Designing a minibinder for Legionella UPF0235 protein NCTC12000_02916

The chemical problem at this site was to cover a mixed surface. A target helix presented an aromatic ring beside a carboxylate and an amide, while a neighbouring strand and loops added aliphatic groups and a histidine. An 88-residue helical binder had to bury the greasy parts while accommodating the polar ones. All structures and outcomes here were computed by a predictive model that scored the interface, and none was checked by experiment.

The target, UPF0235 protein NCTC12000_02916: MWFKIIHPHVEIAIYAKPNAKKTKLMAISDDRLHIALHAKPQEGEANNELLFFISQFFKIPKTQIELIKGKSSRHKLIRLPLSESVFCFLNNPKI

The starting binder: DEEEEELEEVYKLIFKAYRYINILKKAGKMDAEVEKLFKRLRRYIREFSRMEESSPDFIERLKKMKRELKELVEKLEKLVKKLKKEEQ

Folding the sequences together gives this model.
Amino acid sequence: MWFKIIHPHVEIAIYAKPNAKKTKLMAISDDRLHIALHAKPQEGEANNELLFFISQFFKIPKTQIELIKGKSSRHKLIRLPLSESVFCFLNNPKI
Amino acid sequence: DEEEEELEEVYKLIFKAYRYINILKKAGKMDAEVEKLFKRLRRYIREFSRMEESSPDFIERLKKMKRELKELVEKLEKLVKKLKKEEQ
């Protein structure tokens, strides 16, 4: 499962693909969100682009989103607060 | 452990209610009754998301929410079953 609820947050597993033309949600597999990032593969740039994308996607301030694993890996784990927008997406994920 | 179990039961009920709402929505059955039930679900989601685990009444509020969500799920389940009968 690509998410785990640990109240009052959710943890989301991500496979990040840098060097994309556009940042977007590519696919949803059983164990990961696949996100293309318009950023160089250097960890600082890709990580910033990911957190910014998640912030805009869920309408959550970037400062409330934490990269808890995978600073140097394409396999990343983020933590963000629960909300109506998060529950809506978790229940009916659409690309 | 008891707290974690109640939290899990509550969010599973939220997901179940949301799935029933989505079935009804896709079938074009978002009438006034379903809209009212959906508003209740959204209120529970906001409350669940904002509950403070350090609050002295946290478990009591969680158990109350669970009972009310079970009622909501039962109402939605009946509407989904009615929809499926009509499609046969």

The target's helical patch included E84, F87, C88, L90 and N91, with L82 and S83 just before it, N92 and K94 just after, and F3, I5, H7 and P8 near the start of the chain. Every mutation was made in the binder, and each candidate was compared with the parent sequence, the best design up to that point.

(1) I14->L, in helix 1, gave a much poorer predicted binder. Leucine lay against the target's F87 as isoleucine had, but binder Y11 and F48 lost touch with that ring, and binder S49 with target L82. Moving a single methyl branch apparently disturbed the packing around it.

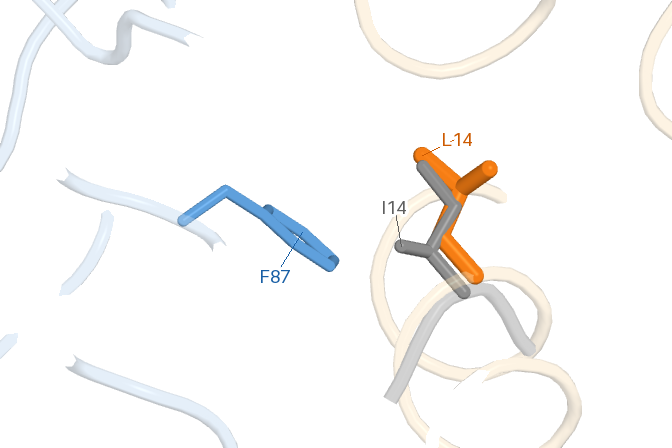
I14->L beside target F87, with the old side chain in gray, the new one in orange and target residues in blue. Dashes in these pictures mark polar contacts in a single prediction; the discussion ignores those that don't recur across predictions.

(2) I45->F, in helix 2, was far inferior by the score. Isoleucine had rested on the target's E84 and F87. With phenylalanine the complex could not be modelled reliably, so it was only a guess that the ring was too bulky for these surroundings.

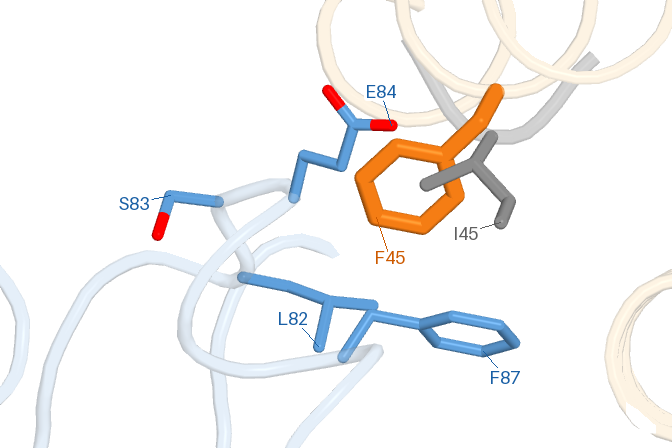
I45->F with target L82, S83, E84 and F87.

(3) With S49->V, also in helix 2, the candidate was a poorer predicted binder. Valine kept serine's contact with target L82, a reasonable nonpolar pairing, but the adjacent binder F48 lost its own contact there. One side chain may have displaced the other.

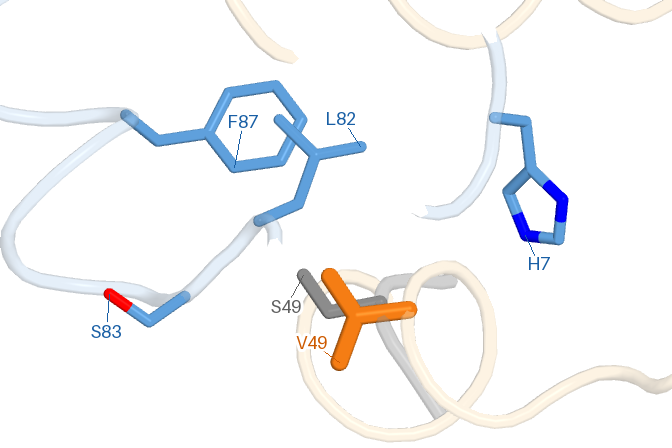
S49->V with target H7, L82, S83 and F87.

(4) E53->Y, in a loop, and F58->I, in helix 3, together proved far inferior by the score. Both original residues had touched the target's H7, and E53 had hydrogen-bonded to it. No dependable binding geometry emerged, and the two effects could not be separated.

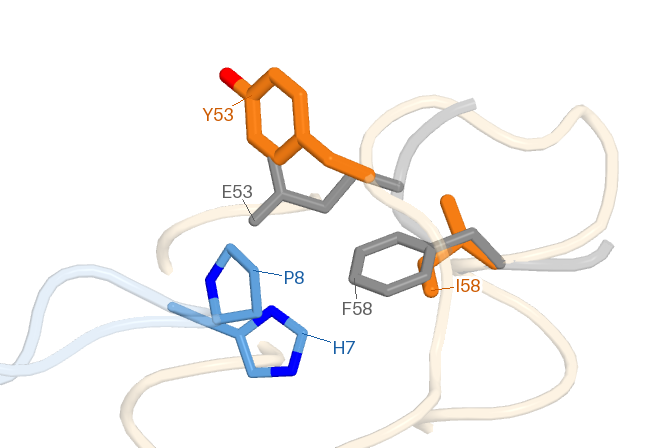
E53->Y and F58->I near target H7 and P8.

(5) Y11->I, in helix 1, produced a better predicted binder. Tyrosine had spanned the target's I5 and F87, whereas isoleucine touched only I5. A compact, branched hydrocarbon probably fitted that strand residue better, even with less reach. This became the parent sequence.

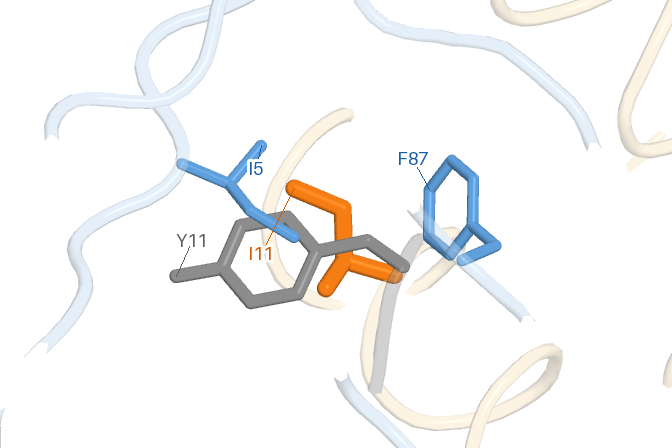
Y11->I with target I5 and F87.

(6) I45->F combined with K81->E, in helix 3, was far inferior by the score. The new ring extended beyond target E84 and F87 to L82 and S83, while binder position 81 had no lasting target contact with either charge. Binder Y18 gained a hydrogen bond to E84 but left target C88 and N91, and binder R46 lost its salt bridge to E84. The wider footprint thus came with losses elsewhere.

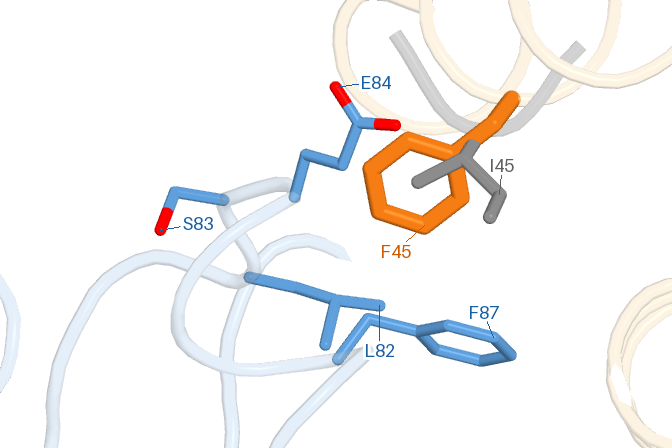
I45->F against target L82, S83, E84 and F87.

(7) Pairing E4->M with I14->L, both in helix 1, made a much poorer predicted binder. Neither residue at position 4 engaged the target consistently. L14 stayed on target F87, and binder F48 again came away from it. The resemblance to candidate 1 pointed toward the leucine.

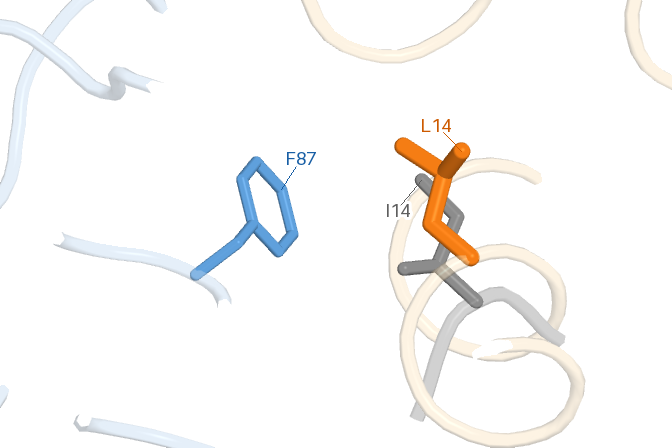
I14->L next to target F87.

(8) I14->L together with I45->F was superior by the score, although every earlier candidate carrying either had fallen far behind. L14 touched the target's F87, and F45 covered S83, E84 and F87. The backbone of binder F15 gained a hydrogen bond to target N91, and binder Y18 moved from N91 to lie against E84 and hydrogen-bond with it. Binder R42 lost its contact with E84, and R46 its salt bridge. Since both mutated residues met F87, their shapes probably complemented each other around that ring. The pair entered the parent sequence.

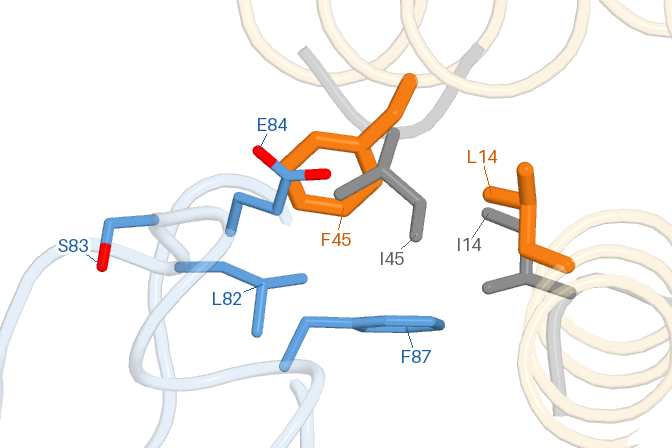
I14->L and I45->F with target L82, S83, E84 and F87.

(9) A much poorer predicted binder came from F48->E, in helix 2. Phenylalanine had lain against the target's H7, with a backbone hydrogen bond between the two residues. The glutamate variant could not be placed with confidence, plausibly because a carboxylate is costly to bury where a ring had been.

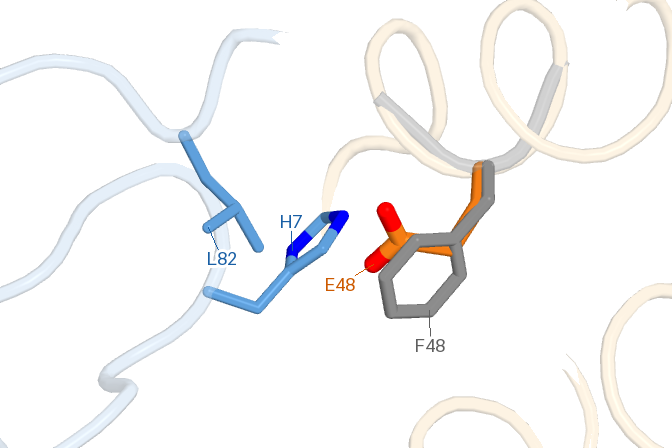
F48->E laid onto the earlier design's pose, with target H7 and L82.

(10) R19->M and K26->Y, in helix 1, were jointly inferior by the score. Arginine had touched and hydrogen-bonded to target N91, which methionine only grazed. Tyrosine replaced a like-charge approach to target K94 with a hydrogen bond, and binder R42 returned to target E84. The loss at N91 may have outweighed these gains, but neither mutation was tried alone.

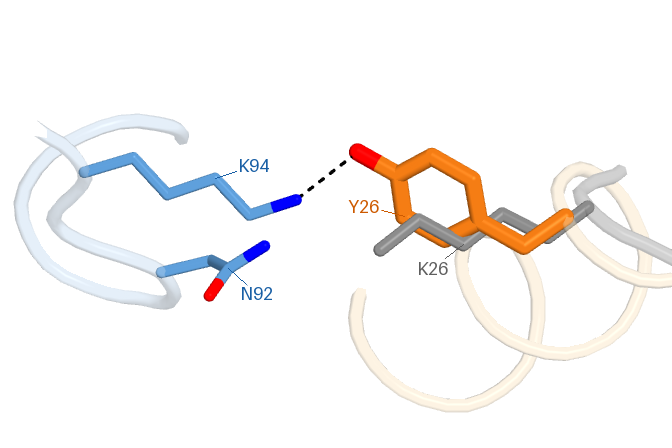
K26->Y with target N92 and K94.

(11) E53->V left the score essentially unchanged. In this parent the loop glutamate only brushed the target's H7, as did valine, while binder M51 gained a backbone hydrogen bond to H7. The glutamate's charge seemed to contribute little, and the parent sequence stayed.

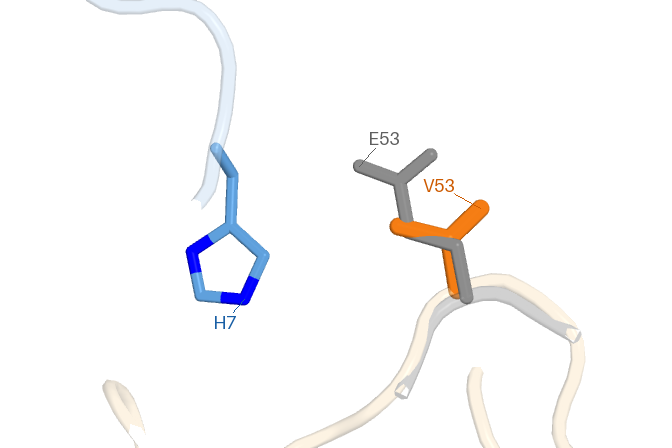
E53->V near target H7.

(12) F15->I, in helix 1, with E53->P yielded a much poorer predicted binder. Phenylalanine had reached the target's I5, F87, L90 and N91. Isoleucine kept only F87 and N91, and lost the backbone hydrogen bond to the latter. Proline added packing on target H7 and P8, so the shorter reach at position 15 was the likelier cause.

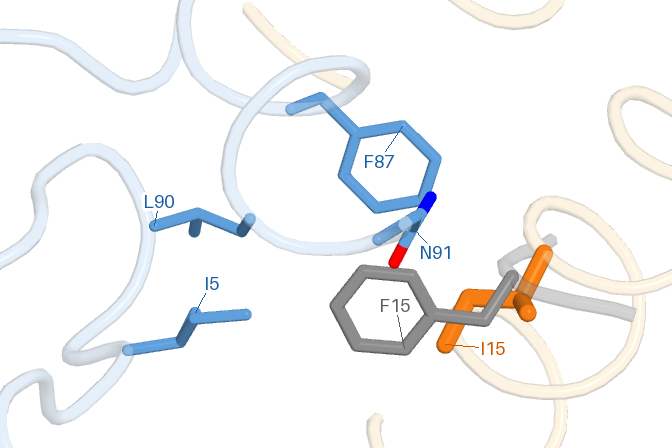
F15->I with target I5, F87, L90 and N91.

(13) S49->V, on the current parent, was superior by the score. Serine had by now only skimmed the target's H7, P8 and L82, whereas valine settled against L82. Unlike in candidate 3, binder F48 had no L82 contact to lose, which may explain why the same mutation now helped. Valine was carried into the parent sequence.

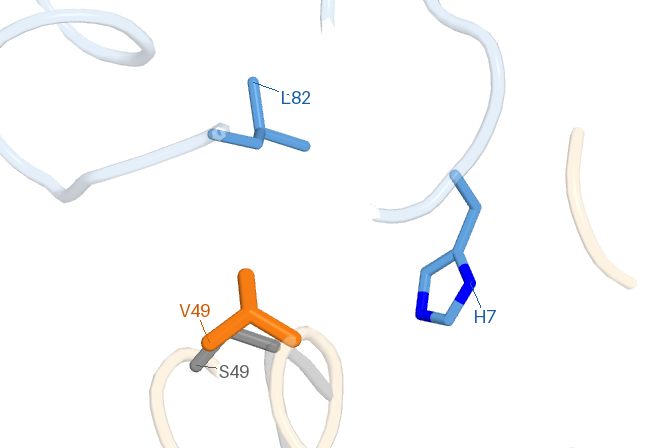
S49->V with target H7 and L82.

(14) I11->M made the candidate a poorer predicted binder. Both side chains touched the target's I5, so the contacts did not explain the difference. Taken with the earlier tyrosine, the result suggested a preference for a short, branched residue over a longer one.

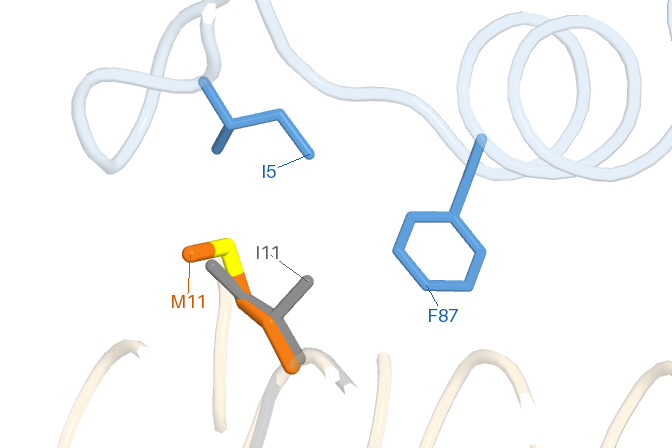
I11->M with target I5 and F87.

(15) F15->D plus N22->T, both in helix 1, was far inferior by the score. Aspartate touched and hydrogen-bonded to the target's N91 but abandoned I5, F87 and L90. Threonine gave up only a glancing contact with target N92. Putting a charge into the nonpolar patch was probably the greater cost, though it was not isolated.

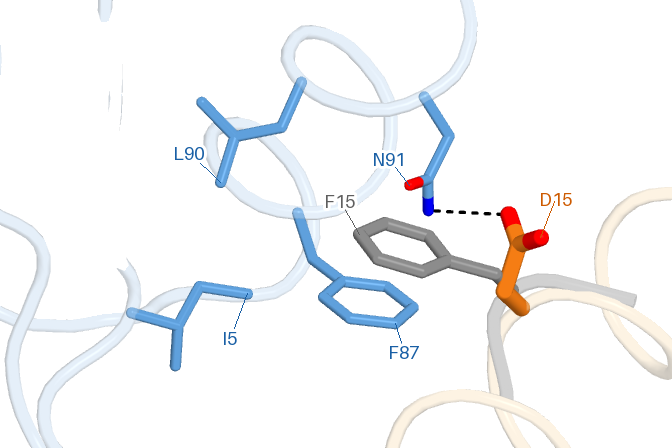
F15->D with target I5, F87, L90 and N91.

(16) L7->Y and L14->S, in helix 1, resulted in a much poorer predicted binder. Tyrosine kept leucine's contact with target H7 and added a hydrogen bond to its backbone. Serine still touched target F87, though with little nonpolar surface to offer. Binder V49 traded target L82 for a backbone hydrogen bond to H7, and binder F58 left H7. The new polar bonds apparently did not repay the lost packing.

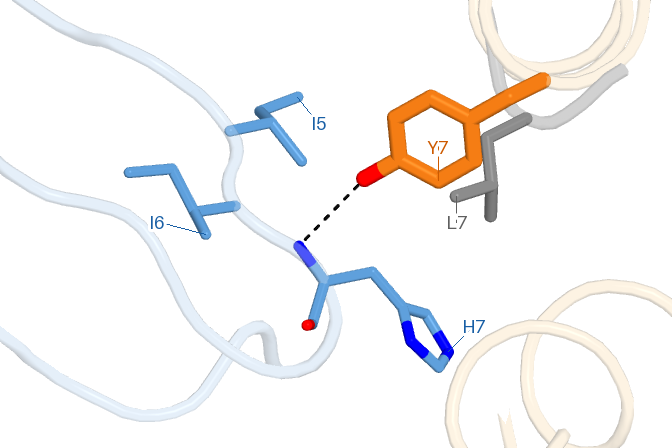
L7->Y with target I5, I6 and H7.

(17) The combination of L7->E and L14->H was inferior by the score. Glutamate remained on the target's H7 and histidine on its F87, so the contacts offered no explanation. Both mutations replaced hydrocarbon with polar groups, and either might have been harder to bury.

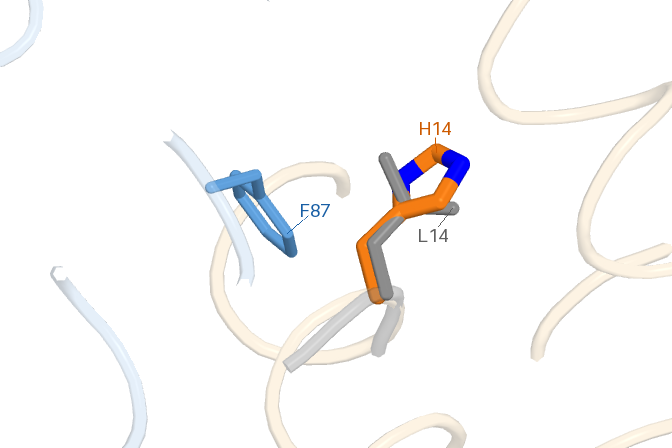
L14->H beside target F87.

(18) F15->M with E53->P scored about level with the parent sequence, which was retained. Methionine kept the target's F87 and N91, including the backbone hydrogen bond, and exchanged I5 and L90 for F3. Proline stayed on target H7 without the hydrogen bond that glutamate made in this parent. Candidate 12 had carried the same proline, albeit on an earlier parent, so a long nonpolar chain appeared to replace the ring better than isoleucine did.

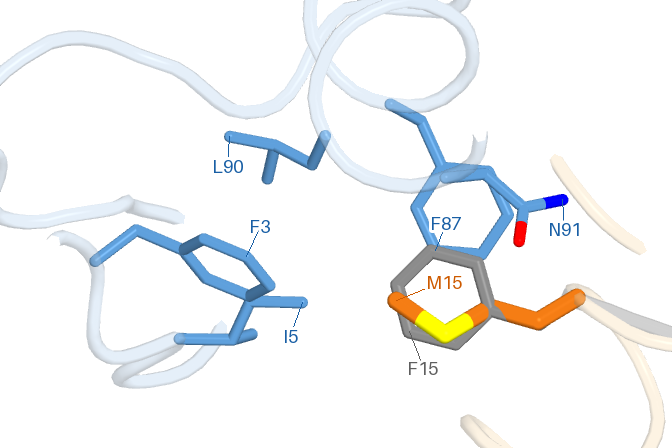
F15->M with target F3, I5, F87, L90 and N91.

(19) Y18->R, in helix 1, gave a poorer predicted binder. Tyrosine had lain across the target's E84, F87 and C88, hydrogen-bonding to E84. Despite its positive charge, arginine left E84 and touched F87, C88 and N91. Binder R19 lost its packing and hydrogen bond at N91, where binder N22 bonded instead. The phenol probably suited this spot by combining a flat face with a well-placed hydroxyl.

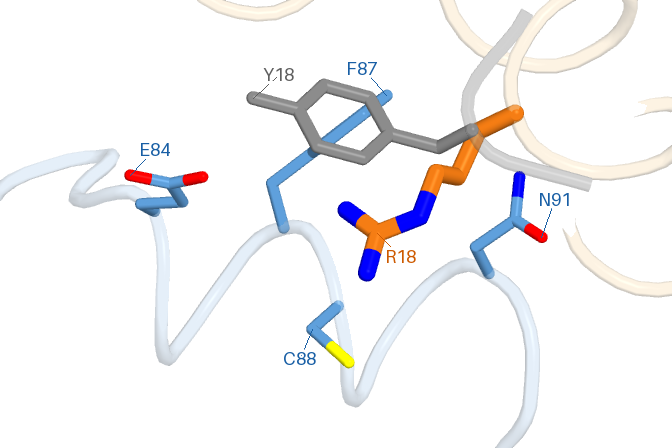
Y18->R with target E84, F87, C88 and N91.

The best design overall was candidate 13, carrying Y11->I, I14->L, I45->F and S49->V. It was a far better predicted binder than the starting sequence, and its interface was modelled with confidence.

The final binder: DEEEEELEEVIKLLFKAYRYINILKKAGKMDAEVEKLFKRLRRYFREFVRMEESSPDFIERLKKMKRELKELVEKLEKLVKKLKKEEQ

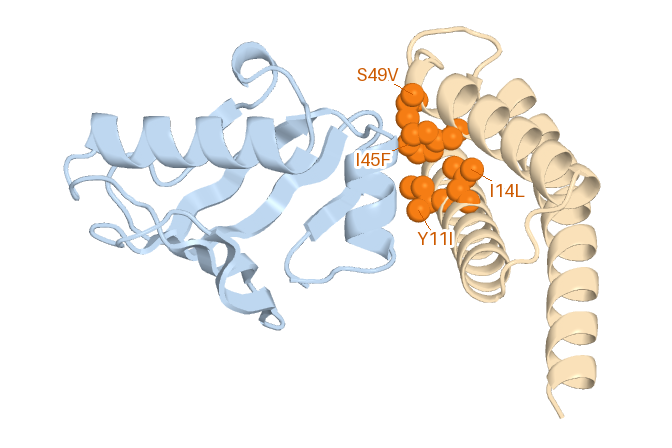
The whole final complex, with the target in pale blue, the binder in pale orange and side chains that differ from the start as orange spheres.

The predictions favored, above all, a fitted nonpolar shell around the target's F87. Binder L14 and F45 supplied it as a pair, and either without the other was to be avoided. Position 15 called for a long hydrophobic side chain, phenylalanine or apparently methionine. Compact, branched residues suited the flanks, with binder I11 on target I5 and, once the core had been repacked, binder V49 on target L82. The target's H7 was best served by keeping the ring of binder F48, with L7 and F58 alongside, while loop position 53 tolerated valine and seemingly proline.

At the polar rim, the predictions favored binder Y18 bonding to target E84, and probably binder R19 bonding to target N91. A salt bridge to E84 was dispensable. They went against designs with charged or polar side chains at binder positions 14, 15 or 48, and against trading nonpolar packing for extra hydrogen bonds.